Q: The target is a bacterial nucleotidyltransferase: MNAPLLDRLGTTDDDIADFCRTWKIVRFELFGSVLRDDFDAKSDIDILVTFAQQARWRFADLLDMEDDLKRMFGREVDLVERPLLEQSPNWIRRRAILESATQVYASA

The starting binder is a nanobody: EVQLVESGGGLVQPGGSLRLSCAASGFTLDDNDLIHWVRRAPGKGEELVARLQPGLLVTYYADSVKGRFTISADISKNTAYLQMNSLRVEDTAVYYCARRRTYIGGLSSSKSDLHWGQGTLVTVSS

Predicted complex (target, then binder):
Amino acid sequence: MNAPLLDRLGTTDDDIADFCRTWKIVRFELFGSVLRDDFDAKSDIDILVTFAQQARWRFADLLDMEDDLKRMFGREVDLVERPLLEQSPNWIRRRAILESATQVYASA
Amino acid sequence: EVQLVESGGGLVQPGGSLRLSCAASGFTLDDNDLIHWVRRAPGKGEELVARLQPGLLVTYYADSVKGRFTISADISKNTAYLQMNSLRVEDTAVYYCARRRTYIGGLSSSKSDLHWGQGTLVTVSS
């Protein structure tokens, strides 16, 4: 039930799902200003991802992944891995993000 | 002008330690600067060794260095660091510091938005 959020981003469930399958993402979530009323045309998209356990990416792949997202959304993106965030000692920001994050895609 | 200058490389024996520094000038490091350490060994492509998002204190380490290397930043000194312990011969490479802004930044593409240092050579050899 993410249609209004995806409309805000100018994309579709199918586009997100195709991206996630291509990059072996099992969980795709949004956080930050995209979920709030202060989101505007210049706001970046803050994204929280979980990769499949066997996924391994080279540095160039990570850059290509971010480029794909920028083309899809027409904006800069900030891609954060959920398991890495969960290990962050910055408990205030960690909690705020994890409690507010909105799931857009999950694999079956 | 934005500049990153790496230092601290050198020759070290296997099992030794080095601390690399990445001094920023022309801008002030803050919580929104995504810091990377990337290495290039002869005949190999670039390997992302470590990445730090300072505001979130989110770190990434390549499996090959996990438990041995630590990335950090000292904003008051405008400098990022890579502490390298238990060095191995396969850690021999030129190490580069790279920076891009997270989510406040702008409209730019990903690769052209990375600001790179000139690199510092680390040689691990008996």

Where do they meet?

A: All structures and outcomes here are computed predictions, not experimental measurements. Numbering runs sequentially along each chain, without an antibody scheme.

Binder H36, V38, L48 and W116 surround target F59. The binder's CDR2 loop lies against a largely hydrophobic patch formed by target V80, L84, L85, R93 and I97, and follows the loop from S88 to N90. CDR3 faces a more acidic surface that includes target D44, E66, E76 and D78. Each variant is made from and compared with the best design so far, called the reference.

Q: Could you let me know whether Y103H is likely to hurt the interaction?

A: No, it is predicted to help. In CDR3, the tyrosine rests against target D44 and hydrogen-bonds to it through the backbone. With histidine, the backbone bond goes to target D78 instead, so the smaller ring may let the loop settle more comfortably. This variant becomes the reference.

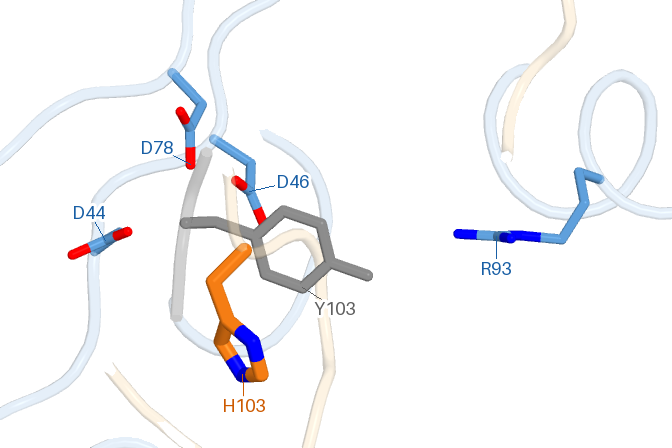
Y103H near target D44, D46, D78 and R93, with the old side chain gray, the new one orange and target residues blue. These views use one predicted model apiece and draw its polar contacts as dashes; the text follows the consensus of the predictions, so the two can differ.

Q: Would I104L be considered an affinity-maturing change?

A: No, predicted affinity stays about flat. This CDR3 residue trades contact with target F31 for contact with D78 and V80, apparently an even exchange between similar hydrophobic side chains. The reference keeps I104.

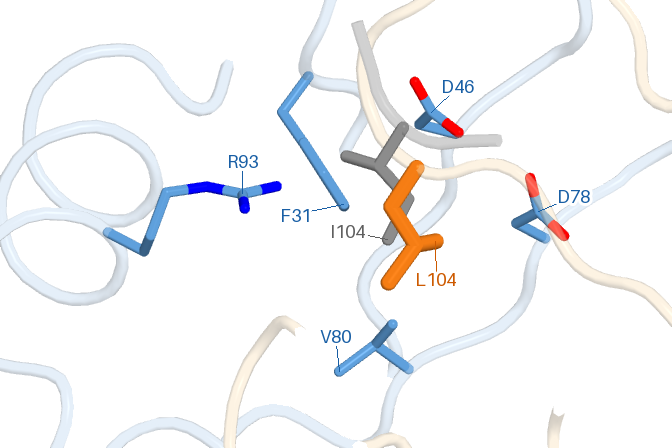
I104L with target F31, D78 and V80.

Q: Would the variant with L57H, V58W, H103Q and G105N be expected to bind less well than the reference?

A: Yes, the prediction is for far weaker binding, and the binder cannot be placed reliably. In the reference, CDR2 residues L57 and V58 cover target L84, L85, P89 and N90, while H103 bonds to target D78 and G105 grazes R36 and D46. Tryptophan may be too bulky for the valine's place, but the four effects cannot be separated.

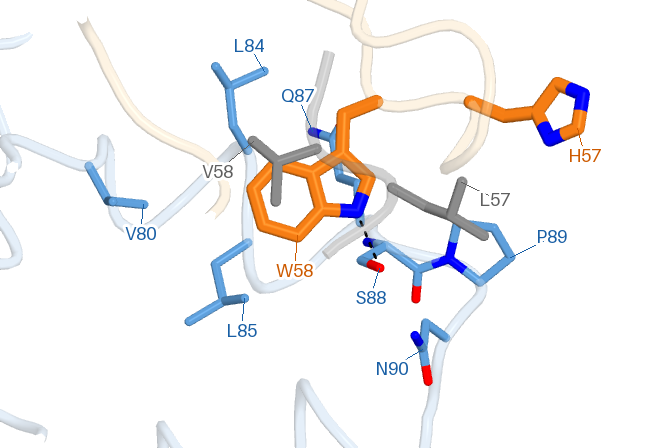
V58W and L57H beside target L84, L85, P89 and N90.

Q: Is G55D favourable or unfavourable for binding?

A: Neither; it looks neutral in the prediction. This CDR2 position keeps its backbone hydrogen bond to target N90, and the aspartate adds a salt bridge to target R93. The cost of drawing those charges out of water may cancel the gain. G55 stays.

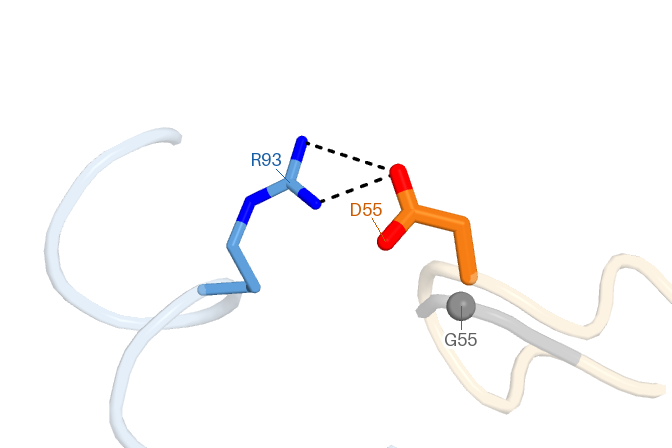
G55D next to target R93.

Q: Could you help me understand how S109F affects recognition of the target?

A: Predicted recognition suffers. The CDR3 serine has no lasting contact, and phenylalanine only brushes target K42 and D44, although binder L56 gains contact with target L85. A large hydrophobic ring may be poorly suited to such polar surroundings.

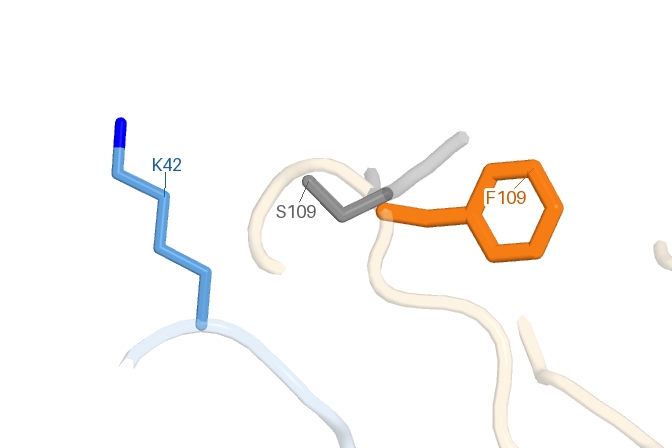
S109F near target K42.

Q: Is R51Q likely to hurt the interaction?

A: Yes, it is predicted to hurt. The CDR2 arginine just reaches target L62 and E81, whereas glutamine makes no consistent contact. Such light contacts explain little, though a longer-range attraction to acidic E81 may be lost.

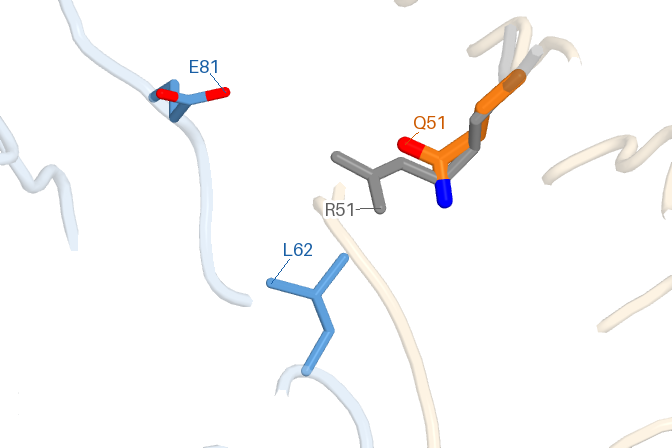
R51Q with target L62 and E81.

Q: Would V58L count as an affinity-maturing change?

A: No, it erodes predicted affinity. Valine sits against target L84 and L85, while leucine shifts to L85 and S88. New contacts from binder G55 to target R93 and from binder H103 to target D44 do not make up the difference. The compact valine seems to fit the pair of leucines better than a longer side chain does.

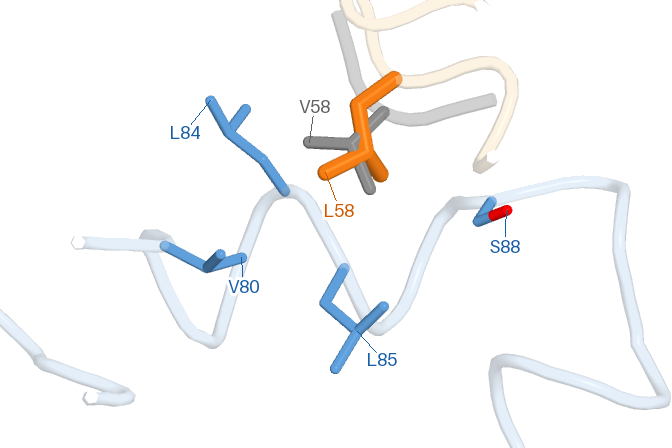
V58L among target V80, L84, L85 and S88.

Q: Would V58W, R100Y, T102R and S112N together be expected to give weaker binding?

A: Yes, much weaker binding is predicted, with no dependable bound arrangement. Besides V58's packing, the changes touch a polar network in CDR3: binder R100 forms salt bridges with target E66 and D78, while binder T102 and S112 hydrogen-bond to target D78 and E76, respectively. Both variants containing V58W fare badly, but neither isolates it.

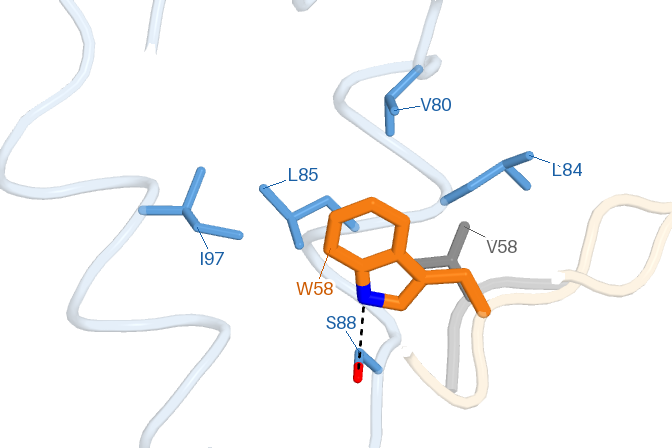
V58W among target V80, L84, L85, S88 and I97.

Q: State whether L56D is favourable or unfavourable for binding.

A: Strongly unfavourable in the prediction, which no longer settles on a binding position. The CDR2 leucine nestles against target R93 and I97, with a backbone hydrogen bond to S88. Aspartate would put a charge where nonpolar packing seems to be needed, despite the nearby arginine.

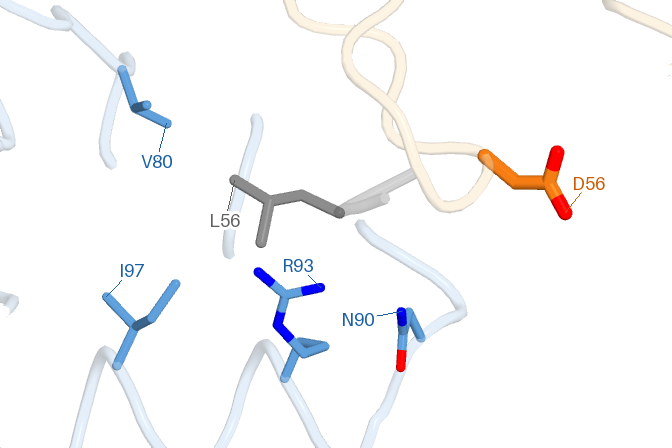
L56D laid onto the reference pose, with target V80, N90, R93 and I97.

Q: I wonder what L56S does to recognition.

A: Predicted recognition suffers badly, and the binder's placement is again uncertain. Serine is uncharged, so charge alone is unlikely to explain the aspartate result. Both are short and polar, suggesting that what matters is leucine's hydrophobic bulk against target R93 and I97.

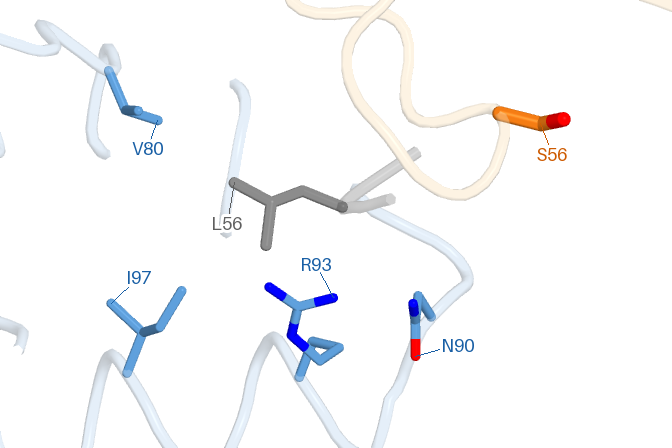
L56S laid onto the reference pose, beside target V80, N90, R93 and I97.

Q: Is combining G55I, L57T, S109I and S112N likely to hurt the interaction?

A: Yes, it is predicted to hurt greatly. Binder I55 keeps the backbone bond to target N90 and leans on R93, and binder L56 gains target V80. However, T57 touches only target P89, giving up S88 and N90, and N112 loses the serine's hydrogen bond to target E76. Position 109 remains unengaged. The losses plausibly outweigh the added packing, though no single change can be blamed.

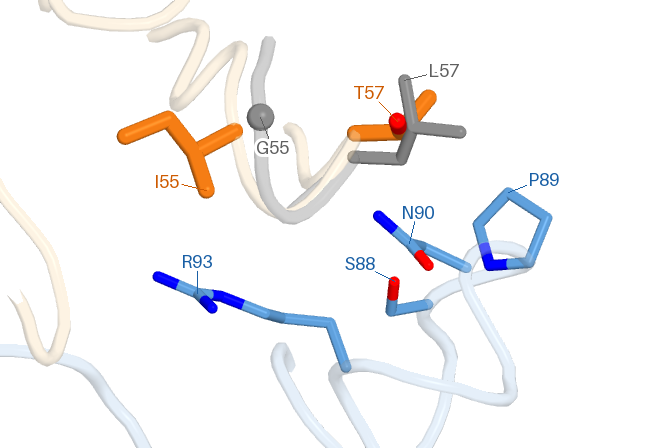
L57T and G55I along target S88, P89, N90 and R93.

Q: Would I104D be considered affinity-maturing?

A: No, it erodes computed affinity. Isoleucine's contact with target F31 disappears, and aspartate merely skims target K42, S43 and D44. Since leucine is tolerated, the position appears to prefer a hydrophobic side chain.

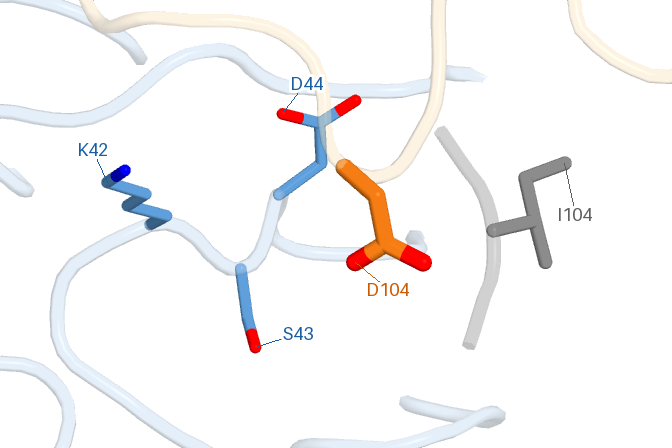
I104D near target K42, S43 and D44, with the old binder laid onto the new pose.

Q: Would the S110E variant be expected to bind less well than the reference?

A: No; better binding is predicted. Neither the reference's serine nor the glutamate holds a steady contact with the target from this CDR3 position, so the contacts do not explain the gain. The reference now carries Y103H and S110E.

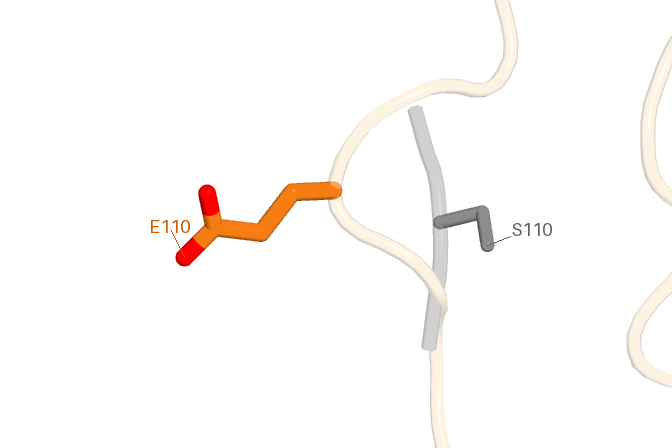
S110E with the old binder laid onto the new pose and no target residue close enough to draw.

Q: Is S109G favourable or unfavourable?

A: Neither; it is predicted to be about neutral. Glycine makes a backbone-to-backbone hydrogen bond with target K42, where serine has no regular partner. Extra loop flexibility may offset that bond. The reference keeps S109.

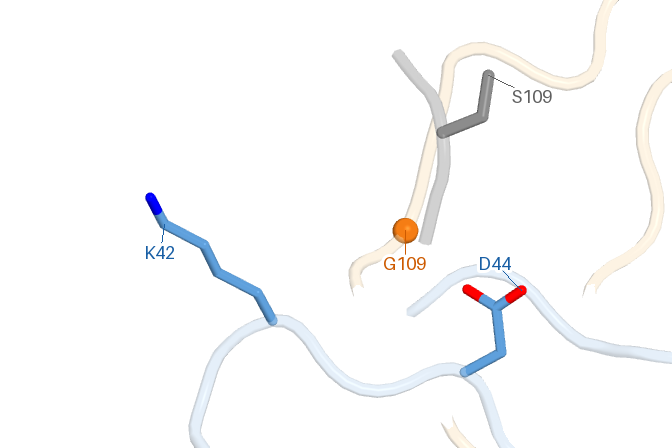
S109G beside target K42 and D44.

Q: How do L57E, T102S, G105F and L107H together affect recognition?

A: Predicted recognition improves. In CDR2, E57 preserves the packing against target P89 and N90, adding a hydrogen bond to N90 and a backbone bond to S88. Glutamate's methylene groups and polar tip may suit this loop.

In CDR3, S102 keeps the hydrogen bond to target D78. F105 exchanges glycine's backbone bond to target D46 for packing against R93. H107 leaves the leucine's partner, target K42, to touch and hydrogen-bond with D38. Binder D31 also gains a salt bridge to target R93, and binder S109 now meets target K42. The credit belongs to the group, and all four changes enter the reference.

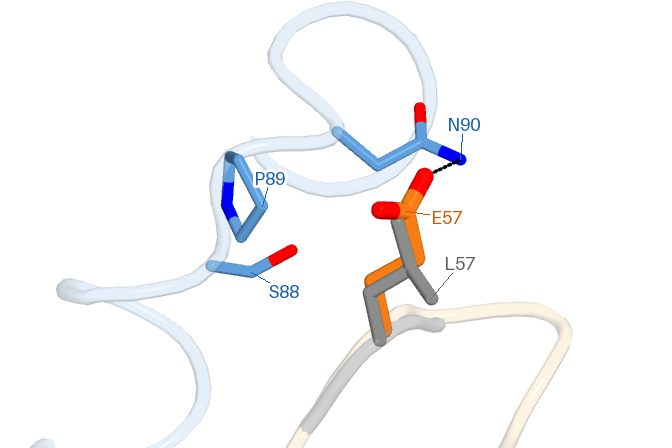
L57E along target S88, P89 and N90.

Q: Are E57T, S102H, H107R and S112N together likely to hurt the interaction?

A: Yes, they are predicted to hurt it severely. T57 keeps target S88 and P89 but loses N90. H102 still bonds to target D78, R107 swaps target D38 for a salt bridge with D40 and contact with K42, and N112 lets go of target E76.

The binder also shifts. Its F105 reaches target I97, but its D31 and G55 lose their bonds to target R93, and its R100 loses the salt bridge to target D78. This wider disruption probably outweighs the new contacts.

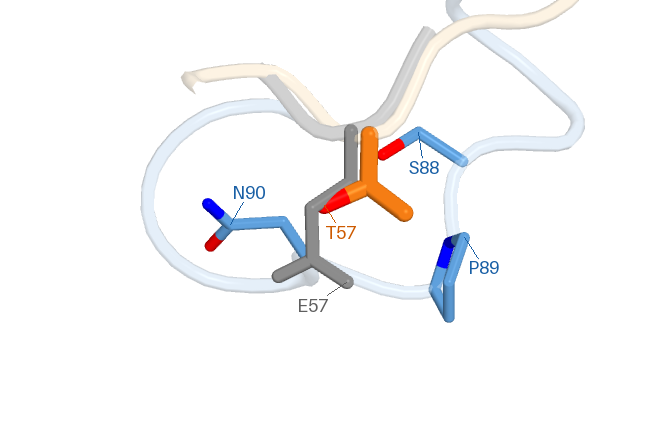
E57T along target S88, P89 and N90.

Q: Would R100S be an affinity-maturing change?

A: No, it erodes predicted affinity. The CDR3 arginine pairs with target E66 and D78, while serine has no stable contact. It presumably lacks both the reach and the positive charge that suit this acidic patch.

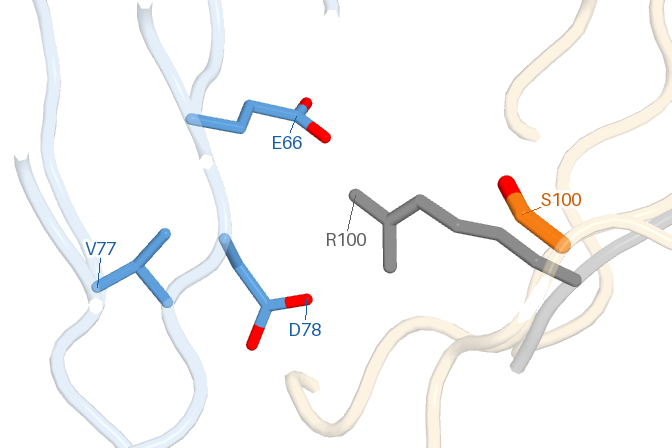
R100S with target E66, V77 and D78.

Q: Is weaker binding expected with E57L, V58I, F105G and H107I?

A: Yes, far weaker binding is predicted. L57 still lies against target P89 and N90 but lacks the hydrogen bonds to S88 and N90, while I58 retains target L84 and L85. G105 gives up target R93 for a backbone bond to D46, and I107 moves from target D38 to K42. Binder D31, L56 and S109 also lose their contacts with target R93, V80 and K42, respectively. The residues replaced seem valuable as a set, but their individual shares are unknown.

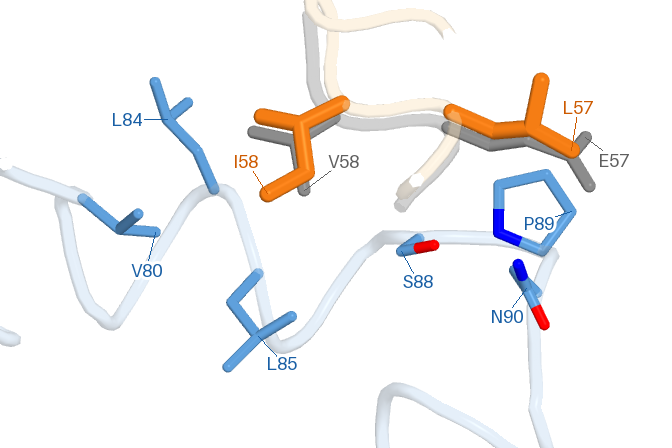
E57L and V58I beside target L84, L85, S88, P89 and N90.

Q: Which design comes out best overall?

A: The one carrying L57E, T102S, Y103H, G105F, L107H and S110E. It is predicted to bind far better than the start, and its modelled interface is confident.

Its sequence is: EVQLVESGGGLVQPGGSLRLSCAASGFTLDDNDLIHWVRRAPGKGEELVARLQPGLEVTYYADSVKGRFTISADISKNTAYLQMNSLRVEDTAVYYCARRRSHIFGHSSEKSDLHWGQGTLVTVSS

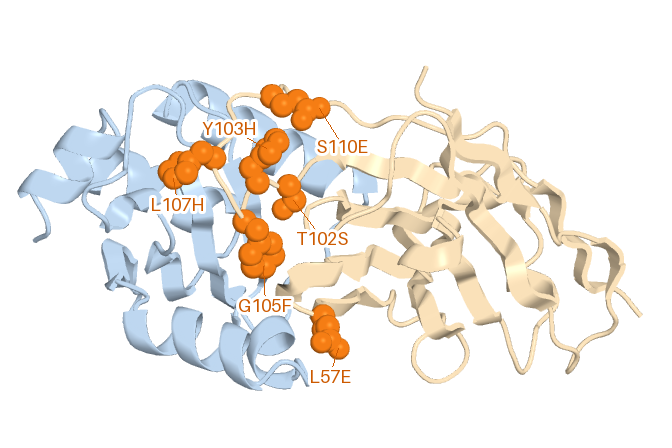
The whole final complex, with the target pale blue, the binder pale orange and side chains that differ from the start as orange spheres.

Q: What does this target want from a binder?

A: In CDR2, the predictions favor closely fitted hydrophobic side chains: leucine at 56 against target V80, R93 and I97, and compact valine at 58 against target L84 and L85. In CDR3, they favor arginine at 100 for target E66 and D78, histidine over tyrosine at 103, and a hydrophobic residue at 104. Binder R51 and E110 are also preferred, for reasons the contacts leave unclear.

Binder E57, S102, F105 and H107 are favored as a group, offering hydrogen bonds to target N90, D78 and D38 and an aromatic face to R93. Binder S112 bonds to target E76 and looks worth keeping, though it is only ever changed alongside others. The binder residues around target F59 remain in contact, but no variant tests them.

The predictions argue against short polar residues at binder position 56, larger ones at 58, removing the arginine at 100, aspartate at 104 and phenylalanine at 109. An added salt bridge or hydrogen bond does not by itself promise a gain, and the predictions favor designs that keep the hydrophobic fit and the existing polar network together.